The target is an NYN domain-containing protein from Ignavibacteriota.

Target sequence: MLNYIIDGNNLIGKIHSLMSLQKKDKQASREKLVFLLDRYFIKKKAIITLHFDGYPNTAINSSKLKIVYSEKLTADEKIKKQISQSKSARNIILITSDANLAQFAKVCSCKVISSEVFAVEVNKSNSALDEEKIIDSINDVDEFKKLFGVRDK

Starting minibinder sequence: SERRERIRALKRELSELIREQGYDVHLSVEFFDDYSAIRFRTEKGSLVFFLSEDMAERLLRKLIEIFKAQ

Predicted starting complex, target first:
Amino acid sequence: MLNYIIDGNNLIGKIHSLMSLQKKDKQASREKLVFLLDRYFIKKKAIITLHFDGYPNTAINSSKLKIVYSEKLTADEKIKKQISQSKSARNIILITSDANLAQFAKVCSCKVISSEVFAVEVNKSNSALDEEKIIDSINDVDEFKKLFGVRDK
Amino acid sequence: SERRERIRALKRELSELIREQGYDVHLSVEFFDDYSAIRFRTEKGSLVFFLSEDMAERLLRKLIEIFKAQ
């Protein structure tokens, strides 16, 4: 099973609409990236970790992504730690355009895809057809709750 | 625009249905030049859809139908 590690702030910087949004509203930029990645990975069997620099604000719900904030560290430090602790580095695909982080990952036998290349792939998968599939998948209130990760009791 | 006005009306209708059924979910809609953001916020976090206006309207209509069928 592939293990994607995504350098979230680096990727935001390579998607024009997110970079512009980041300057105005950091939380909205994070939310939009999560939305785009959820759609990209909806049909893929993978483990996905999305790293952001800084601290959480409102928690962002995702059924596909594990979201990690660097807090007192940098995202690079947390990513390097995740790679170093992996038992299966050969199954890791790191998404970044940071040269130092990419080189570290390659030395550890990880695969690296640049944020620019990955952004193109994400944009291809975010068509109107994919939007229709998401909407059509919601058939009752319980299915809608699954999108939130909410258990109302 | 007419579509945005319809979307705002659907948002109000869905918000009322959600509240009537006892769910603690705050629904908001924000329009941008090239997409709409539909945000569902709970104490556990938020879920946001970034959709064209056409798809935003379709999502809201579908959710209204789903909540009415309860």
């Amino acid at each position: 099973m592939l293990n994607y590690i995504i350098d979230g702030n680096n990727l935001i910087g390579k998607i024009h609409s997110l970079m512009s949004l980041q300057k105005k509203d950091k939380q909205a930029s994070r939310e939009k990236l999560v939305f785009l990645l959820d759609r990209y990975f909806i049909k893929k069997k993978a483990i996905i970790t999305l790293h952001f620099d800084g601290y959480p604000n409102t928690a962002i719900n995702s059924s596909k992504l594990k979201i990690v904030y660097s807090e007192k560290l940098t995202a690079d430090e947390k990513i390097k730690k995740q790679i170093s602790q992996s038992k299966s580095a050969r199954n890791i695909i790191l998404i970044t355009s940071d040269a130092n982080l990419a080189q570290f990952a390659k030395v550890c036998s990880c695969k690296v895809i640049s944020s620019e290349v990955f952004a193109v792939e994400v944009n291809k998968s975010n068509s109107a057809l994919d939007e229709e599939k998401i909407i059509d998948s919601i058939n009752d209130v319980d299915e809608f709750k699954k999108l939130f990760g909410v258990r109302d009791k | 625009s007419e579509r945005r006005e319809r979307i705002r009306a659907l948002k109000r209708e869905l918000s009322e249905l959600i509240r009537e059924q006892g769910y603690d979910v705050h629904l908001s809609v924000e329009f941008f030049d090239d997409y709409s953001a539909i945000r569902f916020r709970t104490e556990k976090g938020s879920l946001v859809f970034f959709l064209s206006e056409d798809m935003a309207e379709r999502l809201l209509r579908k959710l209204i139908e789903i909540f009415k069928a309860q």

The site combines a target helix bearing Glu31, Lys32 and Phe35, a loop from Thr58 to Asn61, and a largely helical stretch from Glu131 to Phe148. The binder meets it mainly with its second and third strands and second helix. All structures and changes in binding described here are computed, not measured. Each variant is made from, and compared with, the best design so far, called the incumbent.

## Variant 1: position 55

The first edit is Met55 to His, in the binder's second helix, where methionine rests against the target's Glu131, Glu132 and Ile135. With this edit, binding would be expected to improve. Histidine keeps those neighbours, reaches the target's Ala128 and hydrogen-bonds to its Glu131. A polar ring likely suits this acidic surface better than methionine does. His55 is carried forward.

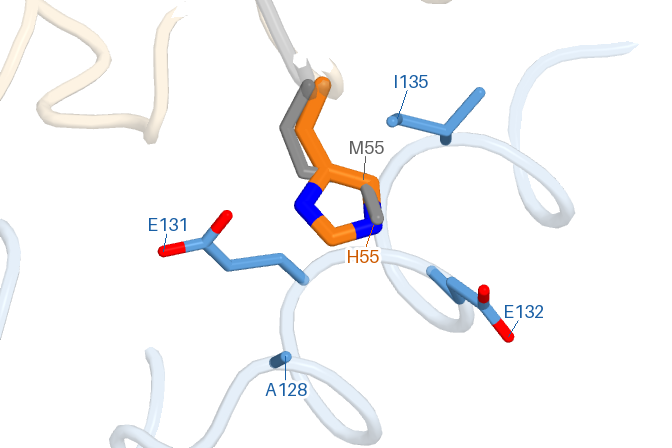
Met55 to His, with the old side chain gray, the new one orange, and target residues Ala128, Glu131, Glu132 and Ile135 blue. Each close-up shows one of several predicted models, with close polar atoms joined by dashes; only those that persist from model to model count as bonds in the text.

## Variant 2: positions 47 and 67

Leu47 to Phe, in the binder's third strand, accompanies Phe67 to Met, in its second helix. The leucine touches the target's Leu147 and Phe148, and the phenylalanine its Phe144. The pair makes little difference to predicted binding. Phe47 retains the target's Leu147 and Met67 its Phe144, suggesting a roughly even exchange of nonpolar groups. The incumbent stays.

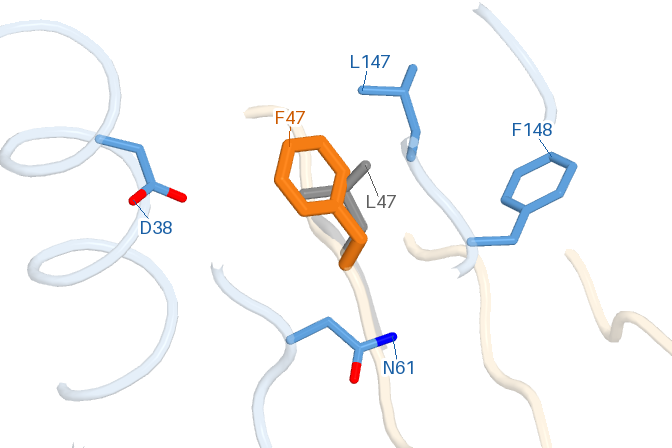
Leu47 to Phe, beside target Leu147 and Phe148.

## Variant 3: positions 47, 50, 59 and 63

The edits are Leu47 to Ala, Phe50 to Val, Leu59 to Gln and Leu63 to Val. On the target, the old residues touch Leu147 and Phe148; Glu31, Lys32 and Phe35; Ile135; and Phe144, respectively. The edits yield a binder predicted to grip far less firmly, and are dropped. No reliable complex emerges. Each edit removes nonpolar bulk or adds polarity, but their shares of the loss are unknown.

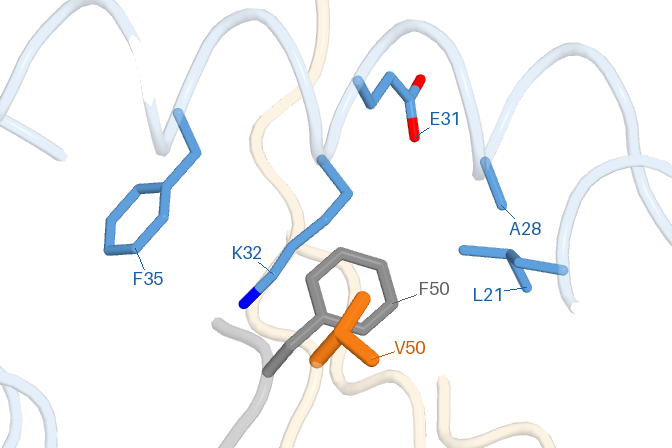
Phe50 to Val, beside target Glu31, Lys32 and Phe35.

## Variant 4: positions 44 and 49

Lys44 to Arg alters a binder loop that grazes the target's Ala59, Asn61 and Gly149. Phe49 to Tyr alters a third-strand ring lying against the target's Phe35, Ile134 and Phe148. In this variant, the predicted hold is stronger. Arg44 settles against the target's Gly149, while Tyr49 trades its Phe148 for Ile138 and Phe144. Either change in packing could explain the gain, and both edits are kept.

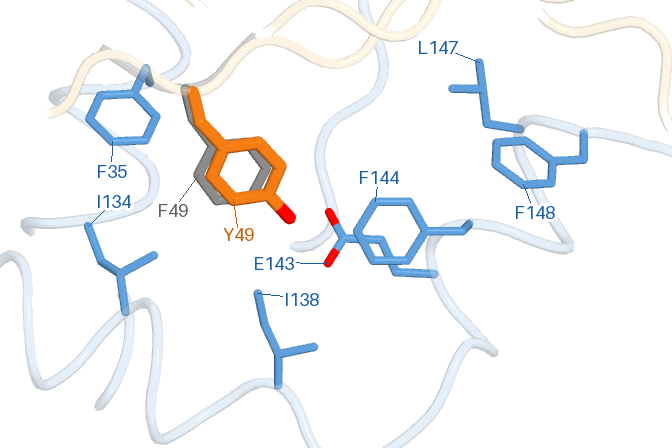
Phe49 to Tyr, among target Phe35, Ile134, Ile138, Phe144 and Phe148.

## Variant 5: position 40

Phe40 to Tyr adds a hydroxyl to a second-strand ring that meets the target's Phe144 and Phe148. The computed outcome is a greatly destabilized complex, with no dependable binding geometry. The hydroxyl probably lacks room or a hydrogen-bond partner among these rings. Phe40 stays.

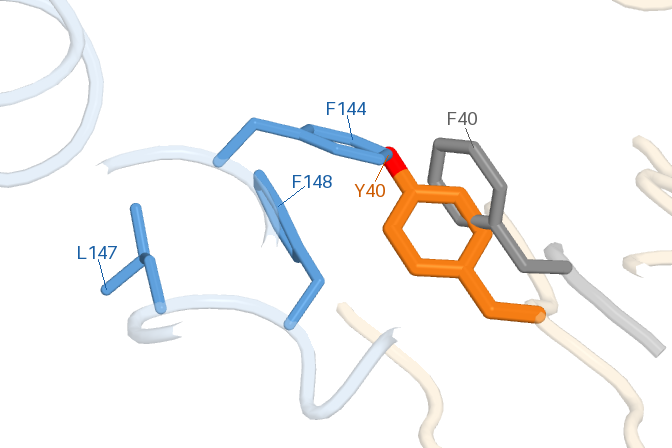
Phe40 to Tyr, beside target Phe144, Leu147 and Phe148.

## Variant 6: positions 45 and 70

Gly45 to Phe is paired with Gln70 to Val. The third-strand glycine only brushes the target's Thr58, Ala59, Asn61 and Leu147; the terminal glutamine touches its Val141 and hydrogen-bonds to its Lys145. Predicted binding moves neither up nor down appreciably. Phe45 lies against the target's Ala59, Asn61 and Leu147, but Val70 makes no lasting contact, so gain and loss may cancel. Neither edit is kept.

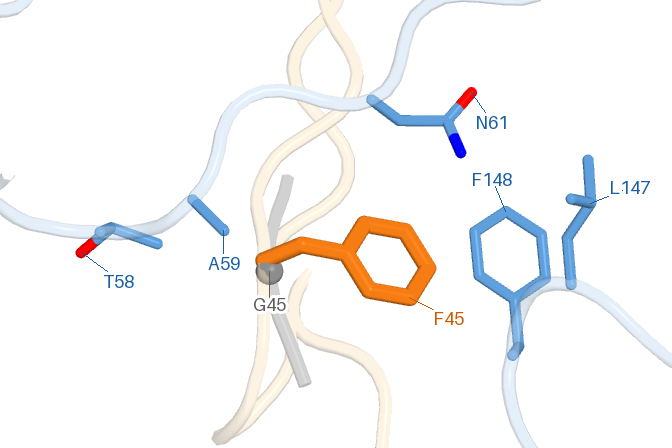
Gly45 to Phe, beside target Ala59, Asn61 and Leu147.

## Variant 7: positions 47 and 48

Leu47 to Phe and Val48 to Ile enlarge adjacent third-strand residues. In the present incumbent, the leucine touches the target's Glu143 and Phe144, and the valine its Glu31. With these edits, binding would be expected to suffer. Phe47 meets the target's Phe144, Leu147 and Phe148, and Ile48 stays on its Glu31. These contacts do not explain the decline. The incumbent stands.

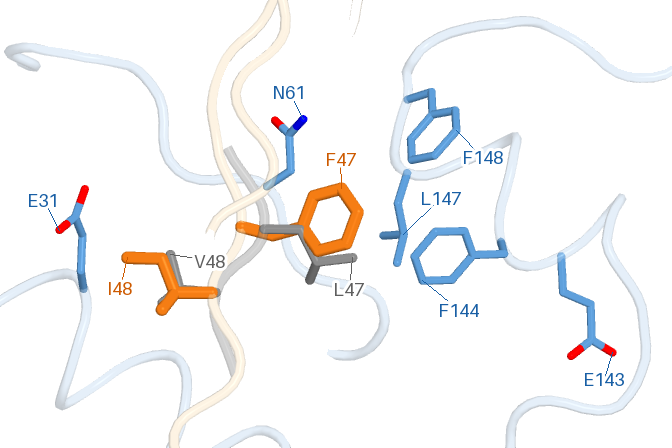
Leu47 to Phe and Val48 to Ile, with target Glu31, Phe144, Leu147 and Phe148.

## Variant 8: position 46

Ser46 to Arg replaces a third-strand residue that hydrogen-bonds to the target's Glu31 and pairs, backbone to backbone, with its Ala59 and Asn61. The edit is predicted to impair binding severely, and no credible docking is found. Although arginine complements glutamate in charge, it is likely too long for a spot where the backbones run so close. The edit is discarded.

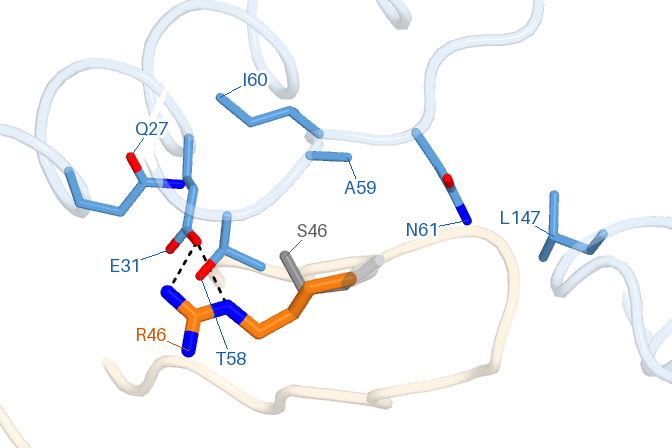
Ser46 to Arg, beside target Glu31, Thr58, Ala59 and Asn61.

## Variant 9: positions 40, 47, 58 and 67

The edits are Phe40 to Tyr, Leu47 to Ile, Arg58 to Met and Phe67 to Gln. The arginine forms a salt bridge with the target's Glu132, and the others lie along its surface from Val141 to Phe148. The resulting binder is expected to grip less firmly, and its placement is uncertain. Tyr40, unfavorable alone, may suffice to explain this, though a salt bridge and an aromatic ring are also removed. None is kept.

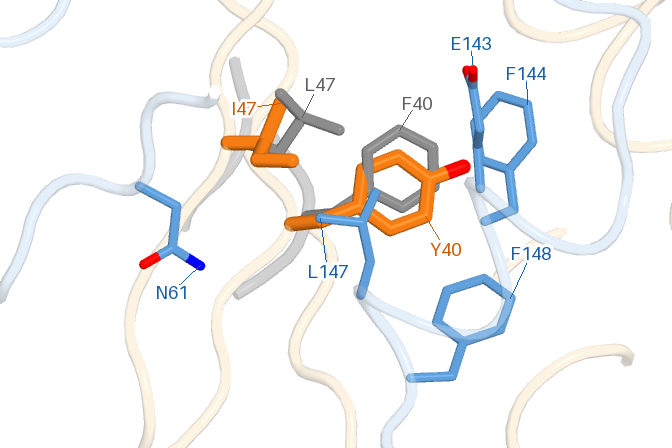
Phe40 to Tyr and Leu47 to Ile, with target Glu143, Phe144, Leu147 and Phe148.

## Variant 10: positions 39 and 63

Arg39 to Lys changes a second-strand salt bridge to the target's Glu31, and Leu63 to Phe a second-helix contact with its Phe144. Here the modelled hold is essentially unchanged. Lysine preserves the bridge, and phenylalanine adds the target's Ile138. Charge and nonpolar character are conserved, which probably explains the tolerance. The incumbent remains.

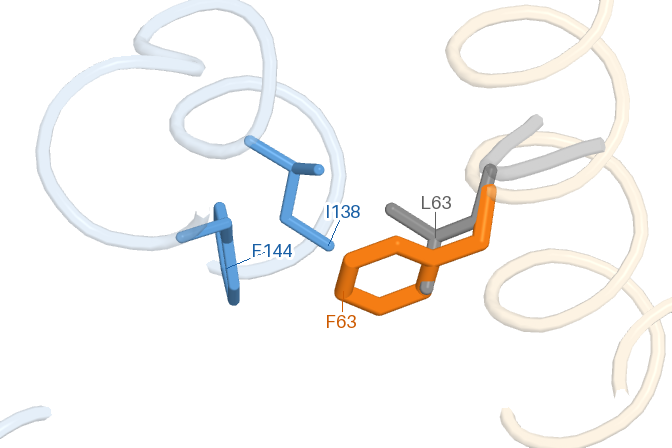
Leu63 to Phe, beside target Ile138 and Phe144.

## Variant 11: position 59

Leu59 to Gly removes a second-helix side chain that leans on the target's Ile135. The predicted outcome is a far less stable complex, with no trustworthy arrangement of the chains. Glycine probably leaves a nonpolar cavity and may also loosen the helix. Leu59 stays.

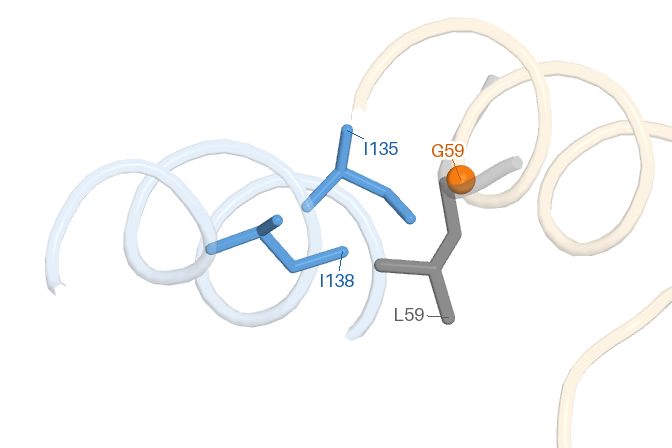
Leu59 to Gly, beside target Ile135 and Ile138.

## Variant 12: positions 50 and 62

Phe50 to Met accompanies Lys62 to Phe. The old ring lies against the target's Glu31, Lys32 and Phe35, while the lysine touches its Ile135 and hydrogen-bonds to the backbone of its Ile135, Asp136 and Ile138. Predicted binding moves sharply downward, and the binder finds no convincing position. Phenylalanine cannot donate lysine's hydrogen bonds, and methionine lacks a flat ring; either loss could be responsible. Both edits are dropped.

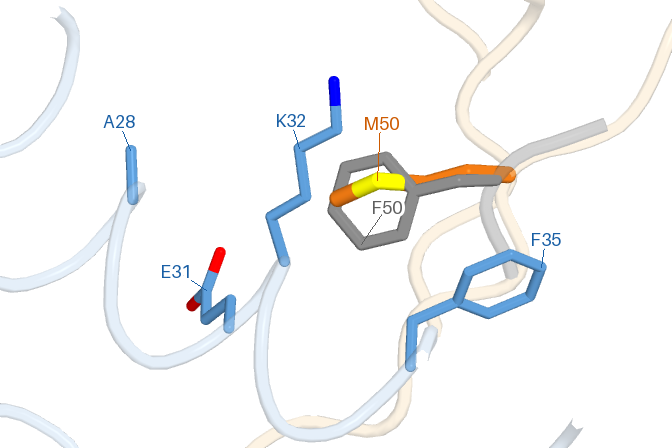
Phe50 to Met, beside target Glu31, Lys32 and Phe35.

## Variant 13: positions 35 and 47

Tyr35 to Gly removes a binder loop side chain that skims the target's Lys32, and Leu47 to Gln replaces the contact with its Glu143 and Phe144. With these edits, binding would be expected to stay about the same. Gly35 makes no persistent contact, and Gln47 shifts to the target's Phe148. Neither old side chain appears essential. The incumbent is retained.

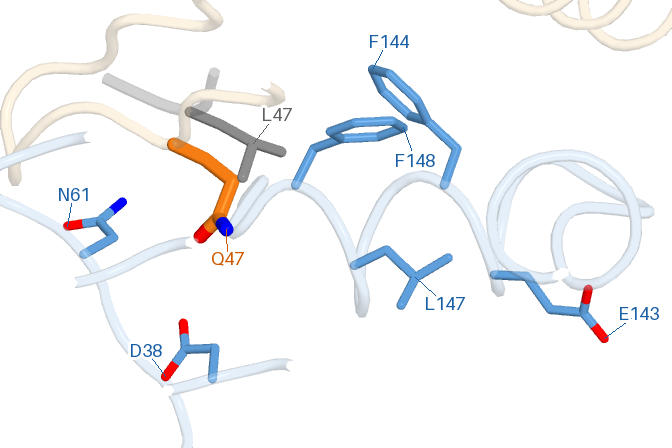
Leu47 to Gln, beside target Glu143, Phe144 and Phe148.

## Variant 14: positions 35 and 66

Tyr35 to Asp again changes the binder residue near the target's Lys32. Ile66 to Leu changes a second-helix contact with the target's Ile138, Asp140 and Val141. The pair is predicted to improve binding greatly. Asp35 forms a salt bridge with the target's Lys32, and Leu66 meets its Ile138, Asn139 and Asp140. The charge pair is a plausible cause, but leucine also favors helices, and the edits are not separated. Both are carried forward.

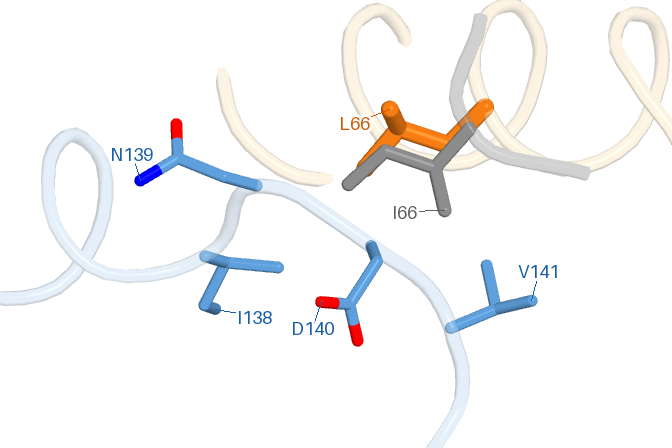
Ile66 to Leu, beside target Ile138, Asn139, Asp140 and Val141.

## Variant 15: position 23

Tyr23 to Phe removes the hydroxyl from a binder loop residue touching the target's Lys145, Phe148 and Arg151. This yields a binder predicted to grip more firmly. The ring keeps the target's Lys145 and Phe148 and exchanges its Arg151 for Val150. A wholly nonpolar ring probably fits these surroundings better. Phe23 joins the incumbent.

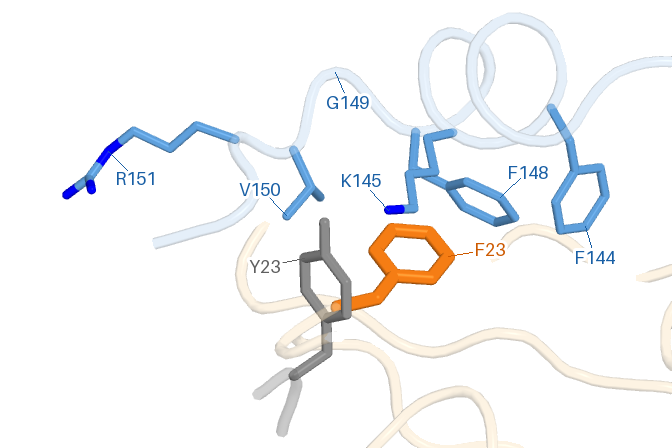
Tyr23 to Phe, beside target Lys145, Phe148, Val150 and Arg151.

## Variant 16: positions 37, 46, 48 and 58

The edits are Ala37 to Arg, Ser46 to Val, Val48 to Ala and Arg58 to Lys. The second-strand alanine has no regular target contact. The serine pairs with the backbone of the target's Ala59 and Asn61, the valine touches its Glu31, and the arginine bridges to its Glu132. In this variant, the computed hold is stronger.

Arg37 gains a salt bridge to the target's Glu31, and compact Val46 preserves the backbone pairing while touching its Glu31 and Thr58. Ala48 largely withdraws, and Lys58 maintains its bridge. Better charge matching and packing around that glutamate may contribute, though no edit can be credited alone. All four are kept.

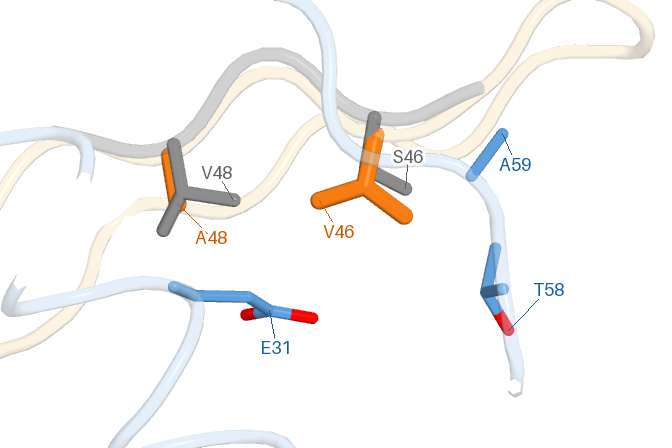
Ser46 to Val and Val48 to Ala, with target Glu31, Thr58 and Ala59.

## Variant 17: positions 22, 23, 39 and 51

The edits are Gly22 to Trp, Phe23 to Tyr, Arg39 to His and Leu51 to Phe. The glycine pairs with the backbone of the target's Arg151, and the phenylalanine touches its Lys145, Phe148 and Gly149. The arginine bridges to the target's Glu31, and the leucine meets its Glu131. The predicted outcome is a less stable complex.

Trp22 takes over the target's Lys145 and Phe148, Tyr23 moves to its tail at Arg151 to Lys153, and Phe51 spreads onto its Phe35, Ile134 and Ile135. His39 offers a hydrogen bond in place of the salt bridge. The rearranged loop or lost charge may outweigh the added packing. The incumbent stands.

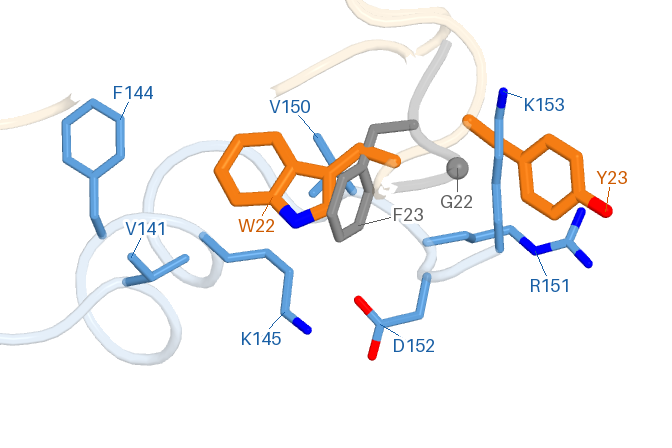
Gly22 to Trp and Phe23 to Tyr, with the old binder laid onto the new pose, beside target Phe144, Lys145 and Arg151 to Lys153.

## Variant 18: positions 23 and 50

Phe23 to Leu changes the ring against the target's Lys145, Phe148 and Gly149, and Phe50 to Tyr the ring against its Glu31, Lys32 and Phe35. Predicted binding moves downward. Leu23 retains only the target's Lys145, and Tyr50 loses its Glu31. Reduced packing at either position could be the cause. Neither edit is kept.

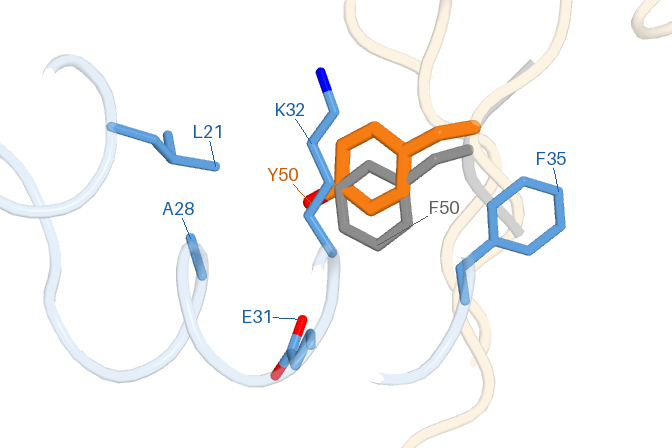
Phe50 to Tyr, beside target Glu31, Lys32 and Phe35.

## The resulting design

The best design is variant 16, which has a confidently modelled interface and is predicted to bind far better than the start. It carries Phe23, Asp35, Arg37, Arg44, Val46, Ala48, Tyr49, His55, Lys58 and Leu66.

Final sequence: SERRERIRALKRELSELIREQGFDVHLSVEFFDDDSRIRFRTERGVLAYFLSEDHAEKLLRKLIELFKAQ

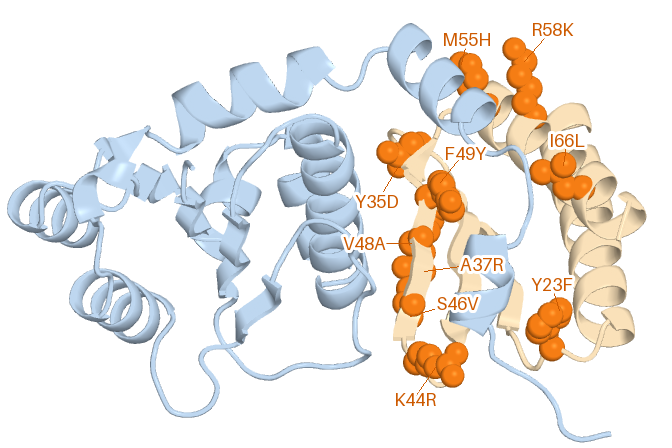
The final complex, with the target pale blue, the binder pale orange, and side chains that differ from the start as orange spheres.

The predictions favor a nonpolar centre. Binder Phe40 and Phe23 suit the target's Phe148 region better without hydroxyls, and Leu59 covers its Ile135. Binder Tyr49 and Leu66, each introduced alongside another edit, line the target's Ile138. Binder Phe50 and Lys62 seem worth preserving, although they were changed only in combinations. Positions 47 and 63 allow some substitution.

Around this centre, the predictions favor complementary polar groups on the binder: histidine at 55 for the target's Glu131, positive charges at 37 and 39 for its Glu31 and at 58 for its Glu132, and a negative charge at 35 for its Lys32. Binder position 46 appears to need a compact side chain that permits backbone pairing. The changes they most clearly disfavor are a hydroxyl on the ring at 40, a long charged side chain at 46, and removal of the side chain at 59.